User: What surface does this minibinder cover on ribosomal RNA small subunit methyltransferase E from Buchnera aphidicola?

Target sequence: MNYPRIYYKKKINIFSNIEITDTFNCHYLKNVLRIKYKDIIIIFNNEPIDFYTKVIKINSIITLKVIKLKNNNNISPLYIHLAQVISLNKKKMNLIIQKSTELGVKEITPIYLLNKNTKINFIKNKIIEKWKKIIISACQQCRRNNLPIINQPTELNNWFIDIKNKKEKKIIFHTNANKKIKDITCKIKNIIILMGYEKGFSNEEIQSAMKNNFHVFSLGERILKMETATIAAISILQSKYGDI

Starting binder: SVLEELLEIFEKMLFVAKEMPNNPEEFAEQMGELYEEVVRKADSSKSKDPVEKFLIRQFKEQAENFVEKMPDYDEEWVEQMEEFVEKFRKFLKQ

Co-folded model of the target and the binder:
């Protein structure tokens, strides 16, 4: 059986009723899923636990009673921090956010390039809230209980300053690179990957990354679309060091 | 199990609450000692099971809530403790 899965941000007390009060989830459960009295809903809240609940009241809010707990441990041992240059196409950026969540990425930093997409600053709060909803929906769909962190969009060079003292392996991809992920011989538990957008990285951007201790790697000889490159890089890393 | 041991301590707390309703100083002393036993048992647990760890924390938090309300001891407080013990017992057996 596939019970609905709902992210619940508040602290769970299993000896008290849980109340779903937000208009989005109330509408979704009542009008889209058409839940009824005694239906089962799974609640999760960043812990590796599925909280099985029974619907006990349906009004303007939905009241749930916890009836069972089950372990749900699907956390990758690899911490991937994805830094993604924001796509010119909203659908492609949404796809990257959704699929990187499904693939077990722990942290996402949207990157903008000065003088190329500077107008994004005016919509930061709206776009972040939209991406958070995509993350929640992806976690609900793929049974992932731990939400990835999504950071505020930041300019590339400012971001290099923000991560200057981080010890994690740092990788940027370029088609002319001689190194491939399979060639890494050391164990990696934490990695930062910097992925370009539709127009790729300029030579100046690659050199700036190298100055900031990014190692340049290849995803093979064919030129991959932005979303393909990001999904492939994450998949390869999860296969080598993670849970795929 | 640690959860069964915690339930046993709460059953002792419920027994004390039912047997000593009119002596507030002795009641508070005995409930305090049982609460400290709850805390010691919960904190000494070496469980690695996420569900078990969560339940131990929930039990400890409920024990604290009951002790915080103890100065206003009445029949409703005893009834709430009895309901908690019954819910917890059923939950452990499911």
């Amino acid at each position: 059986m596939n019970y609905p899965r709902i992210y619940y941000k508040k602290k769970i007390n299993i000896f008290s009723n849980i109340e779903i009060t937000d208009t989005f989830n109330c509408h979704y459960l009542k009008n889209v899923l058409r839940i009824k009295y005694k239906d089962i809903i799974i609640i999760f809240n960043n812990e590796p636990i599925d909280f099985y609940t029974k619907v006990i009241k349906i009004n303007s809010i939905i009241t749930l009673k916890v009836i069972k707990l089950k372990n749900n441990n699907n956390i990758s041992p690899l911490y991937i921090h994805l830094a993604q240059v924001i796509s010119l196409n909203k659908k492609k950026m949404n796809l990257i956010i959704q699929k990187s969540t499904e693939l077990g990425v722990k942290e996402i930093t949207p990157i903008y390039l000065l003088n190329k997409n500077t107008k994004i600053n005016f919509i930061k709060n709206k776009i972040i809230e939209k991406w958070k909803k995509i993350i929640i929906s992806a976690c609900q769909q793929c049974r992932r209980n731990n939400l990835p962190i999504i950071n505020q969009p930041t300019e590339l060079n400012n971001w290099f300053i923000d991560i200057k003292n981080k010890k994690e392996k740092k990788i940027i991809f370029h088609t002319n690179a001689n190194k491939k992920i399979k060639d890494i011989t050391c164990k990696i538990k934490n990695i930062i990957i910097l992925m370009g957008y539709e127009k790729g990285f300029s030579n100046e951007e690659i050199q700036s990354a190298m100055k900031n201790n990014f190692h340049v790697f290849s995803l093979g000889e064919r030129i991959l679309k932005m979303e393909t490159a990001t999904i492939a890089a994450i998949s390869i890393l999860q296969s080598k060091y993670g849970d795929i | 199990s640690v959860l069964e041991e915690l339930l046993e301590i709460f059953e002792k707390m419920l027994f004390v609450a039912k047997e000593m309703p009119n002596n507030p100083e002795e009641f508070a002393e005995q409930m305090g000692e049982l609460y400290e036993e709850v805390v010691r048992k919960a904190d000494s647990s070496k469980s690695k099971d996420p569900v078990e760890k969560f339940l131990i924390r929930q039990f400890k938090e409920q024990a604290e809530n009951f002790v915080e309300k103890m100065p206003d001891y009445d029949e409703e407080w005893v009834e709430q403790m009895e309901e908690f013990v019954e819910k917890f017992r059923k939950f452990l057996k499911q």

Reply: It covers a patch of strands and loops, where the target's Ile14, Phe15, Ile49, Phe51, Ile67 and Leu69 offer a hydrophobic surface, with polar Lys11, Glu47 and Asn71 alongside. The 94-residue binder meets it mainly through helices 3 and 4. Every structure here, and every gain, loss or neutral effect, is computed rather than measured.

User: How would P50V/Q62P change the interaction with the target?

Reply: It is predicted to weaken it. In binder helix 3, Pro50 rests against target Pro48, Ile49 and Asn71, and Gln62 against target Phe15. The variant cannot be placed reliably on the target. A proline within the helix may disrupt its backbone hydrogen bonds, though the two effects cannot be separated. The starting design stays.

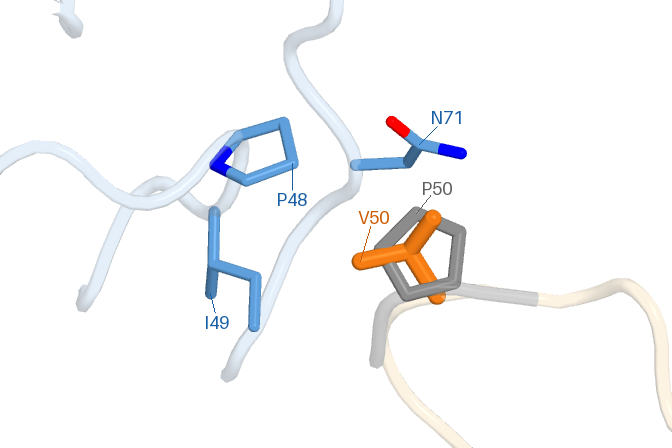
P50V beside target Pro48, Ile49 and Asn71, with the old side chain gray, the new one orange and target residues blue. Here and below, any dashes link polar atoms that lie close in one sampled model; the text counts only contacts that most of the models share.

User: Does F84M/K87T weaken or strengthen binding?

Reply: It strengthens predicted binding. In binder helix 4, Met84 keeps the phenylalanine's contact with target Phe15, and Thr87 settles against that ring, which lysine only grazed. Closer packing there may outweigh the hydrogen bond lost between binder Gln58 and the backbone of target Ile12. This becomes the best design so far.

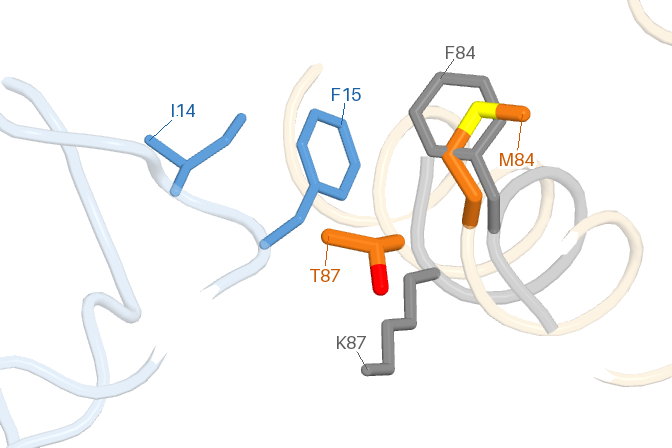
F84M/K87T with target Ile14 and Phe15.

User: If we introduce A63S/F91I/Q94N, should we expect the binder to improve?

Reply: No, expect no meaningful change. In helix 4, Ile91 keeps target Val66, Ile67 and Leu69 but loses Ile14 and Lys68. The binder's terminal Asn94 picks up target Lys68 and hydrogen-bonds to the Ile67 backbone, while binder Phe88 reaches target Ile14. Binder position 63 stays off the interface. Gains and losses may cancel, and the variant is not kept.

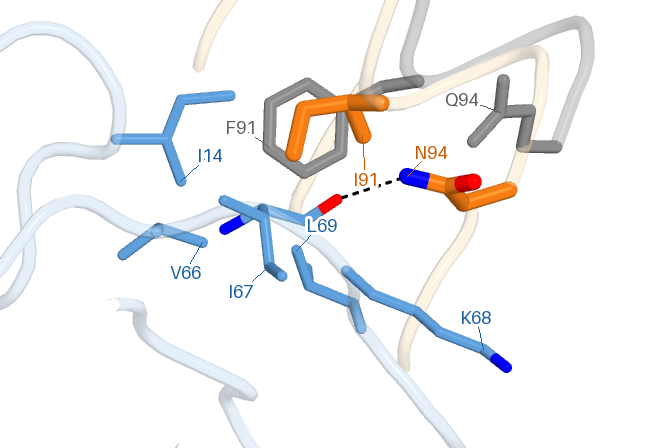
F91I/Q94N with target Ile14 and Val66 through Leu69.

User: How would F10L/Q58N/F91I change the interaction?

Reply: It would strengthen it, by the predictions. In helix 3, Asn58 keeps the hydrogen bond to the backbone of target Ile14, adds one to Asn13, and shifts its packing from Ile14 to Phe15. Binder Ile91 again gives up target Ile14 and Lys68, binder Thr87 gains a hydrogen bond and packing with target Lys65, and position 10 in helix 1 makes no lasting contact. The shorter amide plausibly suits the target loop, but its effect is not isolated. All three substitutions carry forward.

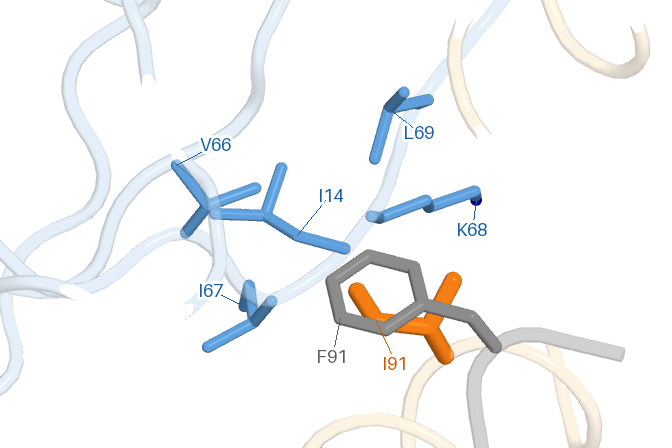
F91I with target Ile14 and Val66 through Leu69.

User: Does Q62K/K90Q/Q94N weaken or strengthen binding?

Reply: It weakens modelled binding, so it is set aside. Binder Lys62 still lies against target Phe15, binder Gln90 now brushes target Ile67, and binder Asn94 adds a hydrogen bond to that residue's backbone. However, binder Asn58 loses its bond to target Asn13, and binder Thr87 its packing against target Lys65, which may cost more.

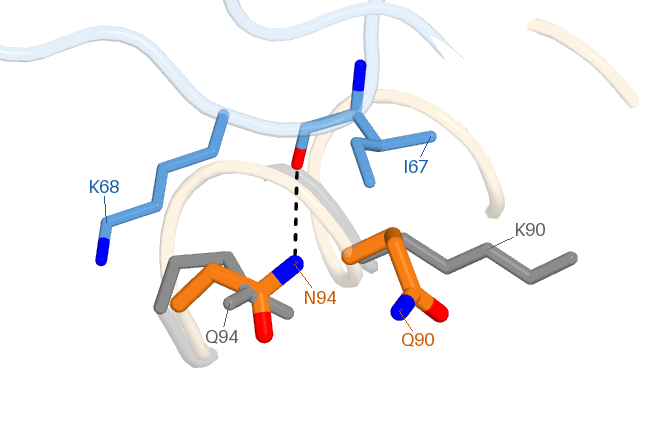
K90Q/Q94N with target Ile67 and Lys68.

User: Should we expect V51N/N58F/Q94Y to improve the binder?

Reply: No, expect a steep decline, with no dependable bound structure. In the best design so far, Val51 of helix 3 nestles among target Ile49, Leu69, Lys70 and Asn71, a setting that probably suits polar asparagine poorly. Phenylalanine at binder position 58 cannot make an amide's hydrogen bonds, and tyrosine adds bulk where Gln94 meets target Lys68. None is kept.

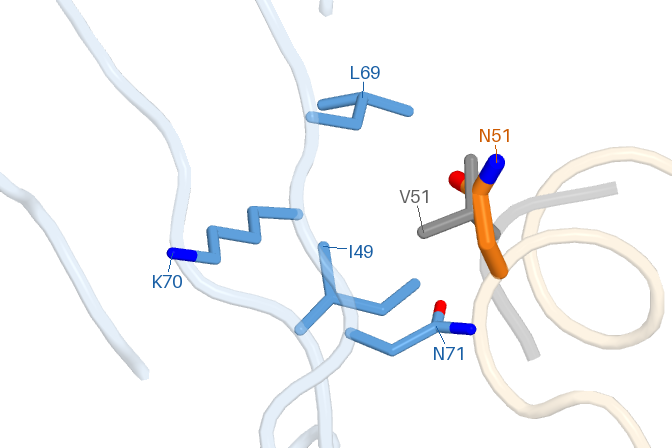
V51N with target Ile49, Leu69, Lys70 and Asn71.

User: How would D49E/V51L/N58R change the interaction?

Reply: It is predicted to weaken it greatly. Glu49, in the loop before helix 3, keeps the hydrogen bond to target Asn71. Binder Leu51 keeps its backbone bond there too, but packs only against target Leu69. Binder Arg58 loses the bonds to target Asn13 and Ile14 and brings positive charge near Lys11. Poorer fit and repulsion probably both contribute, and the variant is dropped.

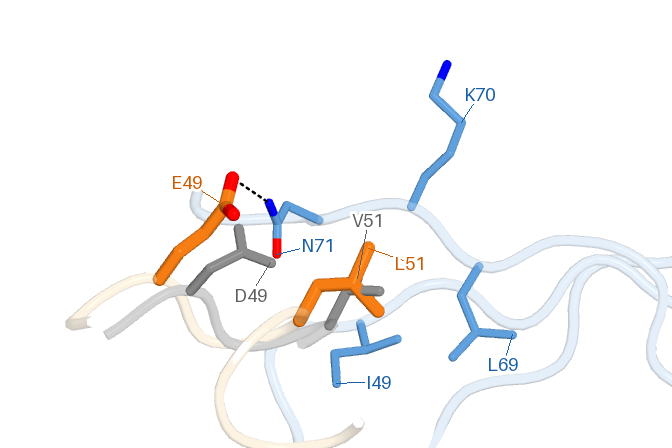
D49E/V51L with target Ile49, Leu69, Lys70 and Asn71.

User: Does F59T/R89E/K90Q weaken or strengthen binding?

Reply: It strengthens computed binding, though the contacts do not explain why. Position 59 in helix 3 only skims target Phe15 before and after, and positions 89 and 90 in helix 4 have no stable target partner. Binder Ile91 trades target Val66 and Ile67 for Ile14. This is now the best design so far.

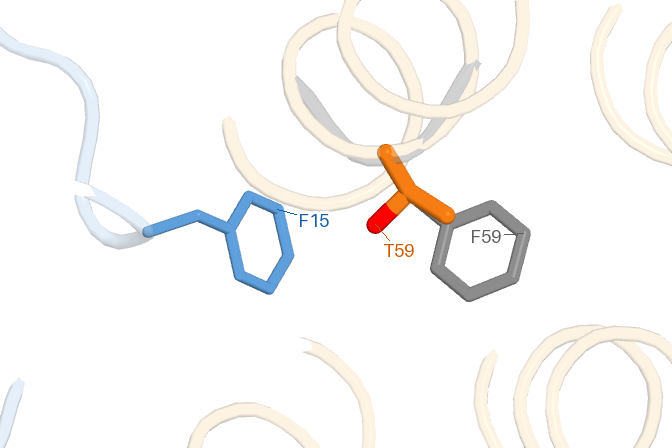
F59T with target Phe15.

User: If we introduce R57E/N58D, should we expect an improvement?

Reply: No, expect a large decline. In helix 3, Arg57 forms a salt bridge with target Glu47, which glutamate cannot replace. Binder Asp58 holds on to target Phe15 and the Ile14 backbone, but both it and binder Gln62 lose their hydrogen bonds to target Asn13. These lost polar pairings are the likely cause, and neither substitution is kept.

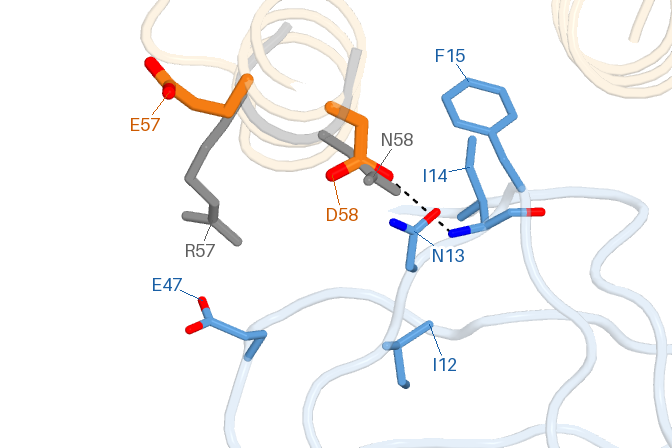
R57E/N58D with target Ile12 through Phe15 and Glu47.

User: How would M31F/P50F/E82K change the interaction?

Reply: It is expected to strengthen it. At the start of helix 3, Phe50 covers target Pro48 and Ile49 as proline does, and also reaches Asn73. Binder positions 31 in helix 2 and 82 in helix 4 stay off the interface, so the ring's wider reach is the simplest explanation, although indirect effects remain possible. All three carry forward.

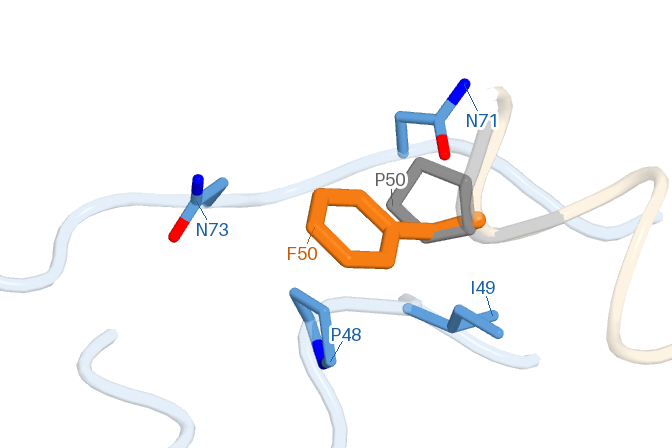
P50F with target Pro48, Ile49, Asn71 and Asn73.

User: Does D49E/F50S/I91F weaken or strengthen binding?

Reply: It sharply weakens predicted binding and is discarded. Binder Ser50 touches only target Ile49, giving up Pro48 and Asn73, while binder Glu49 still bonds to target Asn71. Binder Phe91 adds contacts with target Val66, Ile67 and Lys68, but binder Thr87 loses its bond to target Lys65. Broader contact at one position does not guarantee a better design.

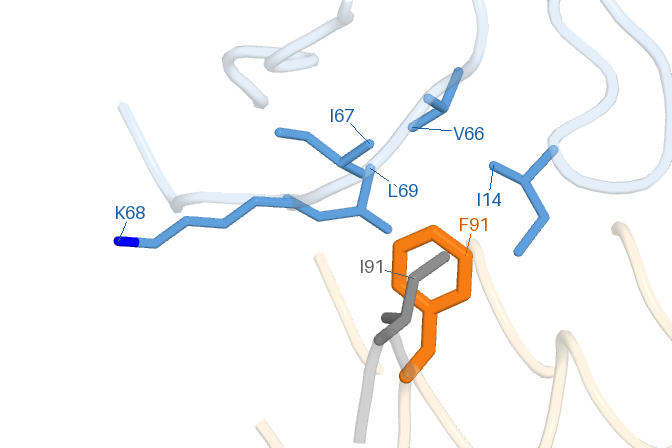
I91F with target Ile14 and Val66 through Leu69.

User: Should we expect the binder to improve with F50L/E61V/Q94L?

Reply: No, expect a marked decline. Binder Leu50 retains only target Pro48, Val61 in helix 3 forfeits the salt bridge to target Lys11, and binder Leu94 merely grazes target Ile67 and Lys68. Binder Phe54 also loses target Ile12, and binder Asn58 its bond to target Asn13. The damage may be spread over several sites, and nothing carries forward.

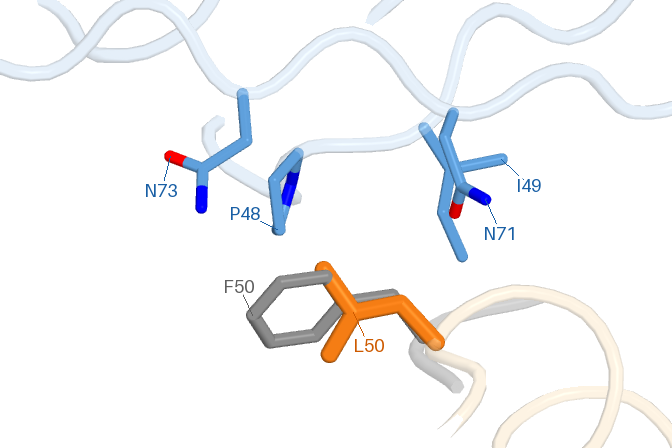
F50L with target Pro48, Ile49, Asn71 and Asn73.

User: How would F50L/F54W/I91P change the interaction?

Reply: It would weaken it severely in the model, leaving no trustworthy bound arrangement. Phe54 of helix 3 normally fits among target Ile12, Ile14, Ile49, Phe51 and Leu69, where tryptophan may be too large. Proline could distort helix 4 where Ile91 meets target Ile14 and Leu69, and binder position 50 loses its ring. The best design so far stands.

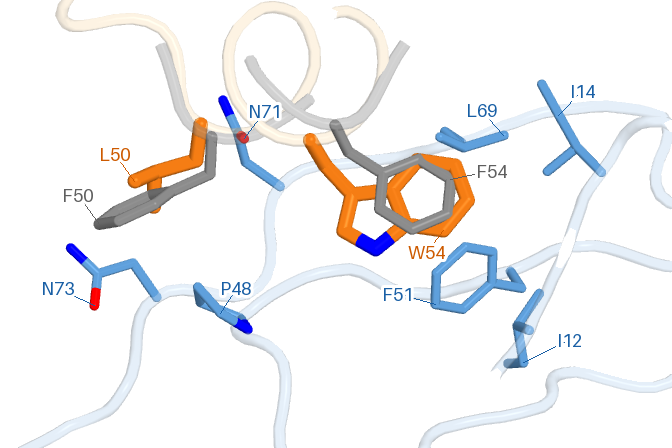
F50L/F54W with target residues including Ile12, Ile14, Pro48, Phe51 and Leu69.

User: Does F50Y/T59D/F88W weaken or strengthen binding?

Reply: It greatly weakens predicted binding, and the variant's placement is uncertain. Binder Thr59 and Phe88 both border target Phe15, so a charge and a larger ring may be unwelcome there. Binder Tyr50 adds a hydroxyl to the ring that covers target Pro48, Ile49 and Asn73. Any of these could contribute, and none is kept.

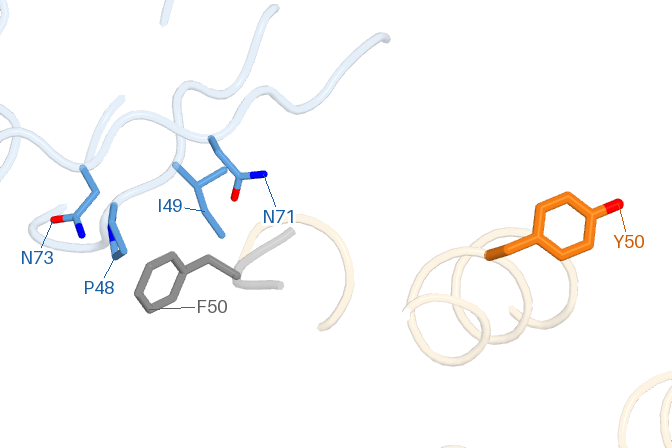
F50Y, with the variant laid onto the earlier design's pose, beside target Pro48, Ile49, Asn71 and Asn73.

User: If we introduce Q30E/F50P/Q62K, should we expect an improvement?

Reply: No, expect a large drop. Binder Pro50 keeps target Pro48 and Ile49 but touches Asn71 in place of Asn73. Binder Lys62 stays against target Phe15, yet both it and binder Asn58 lose their bonds to target Asn13. Asn58 loses that bond in the earlier Q62K variant too, suggesting that lysine disturbs this polar network. Position 30 in helix 2 remains off the interface. The variant is set aside.

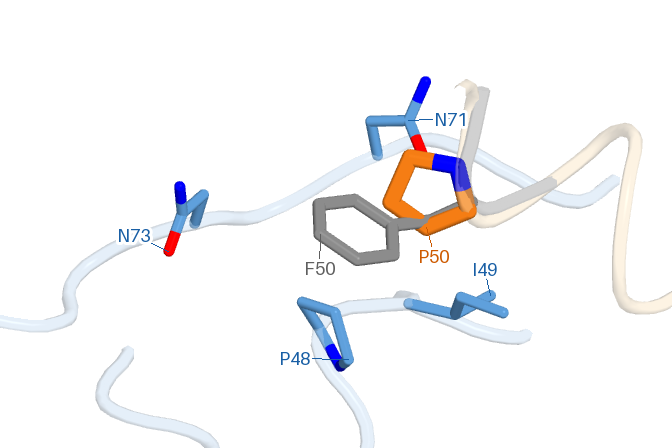
F50P with target Pro48, Ile49, Asn71 and Asn73.

User: How would D49Y/R57H/F88L change the interaction?

Reply: It is predicted to weaken it substantially. Binder Tyr49 loses the hydrogen bond to target Asn71, and binder His57, shorter than arginine and mostly uncharged, loses the salt bridge to target Glu47. Leu88 in helix 4 still meets target Phe15, so the polar losses are the more evident suspects. These substitutions are dropped.

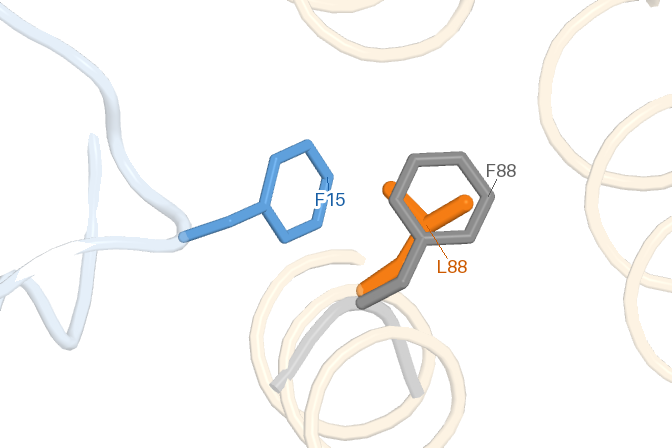
F88L with target Phe15.

User: Does D49Q/E61W/Q94F weaken or strengthen binding?

Reply: It strongly weakens computed binding, and no reliable complex emerges. The replaced residues supply a hydrogen bond to target Asn71, a salt bridge to Lys11 and packing against Lys68, respectively. Tryptophan cannot keep that charge pair, which plausibly explains part of the decline. The variant is not kept.

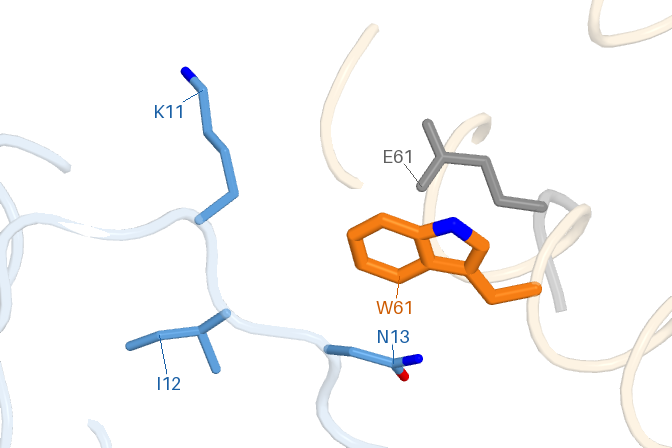
E61W with target Lys11, Ile12 and Asn13.

User: Which design is best overall?

Reply: The one carrying F10L/M31F/P50F/Q58N/F59T/E82K/F84M/K87T/R89E/K90Q/F91I, which is predicted to be far better than the start.

Its sequence: SVLEELLEILEKMLFVAKEMPNNPEEFAEQFGELYEEVVRKADSSKSKDFVEKFLIRNTKEQAENFVEKMPDYDEEWVEQMKEMVETFEQILKQ

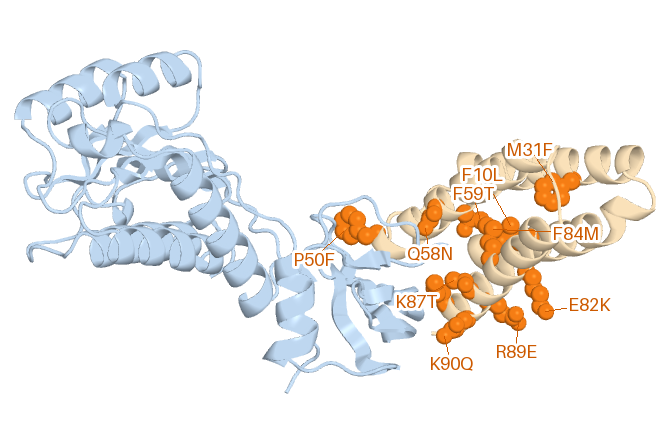
The whole final complex, with the target pale blue, the binder pale orange and side chains that differ from the start as orange spheres.

User: What does this target want from a binder?

Reply: The predictions favor a closely fitted hydrophobic core with matched polar partners around it, though the grouped substitutions make each position's role an inference. On the binder, Phe50 spans target Pro48, Ile49 and Asn73. Binder Val51, Phe54, Leu55 and Ile91 cover the patch around target Ile14, Ile49 and Leu69, while binder Met84, Thr87 and Phe88 gather around target Phe15.

Among polar positions, they favor neutral amides at binder 58 and 62 for target Asn13, arginine at 57 for target Glu47, glutamate at 61 for target Lys11, and aspartate at 49 for target Asn71. Binder Thr87 and Gln94 meet target Lys65 and Lys68, respectively.

They disfavor variants that break those salt bridges, put charges at binder 58 or 62, replace Phe50 or Val51, enlarge Phe54 or Phe88 to tryptophan, or place proline inside the contacting helices.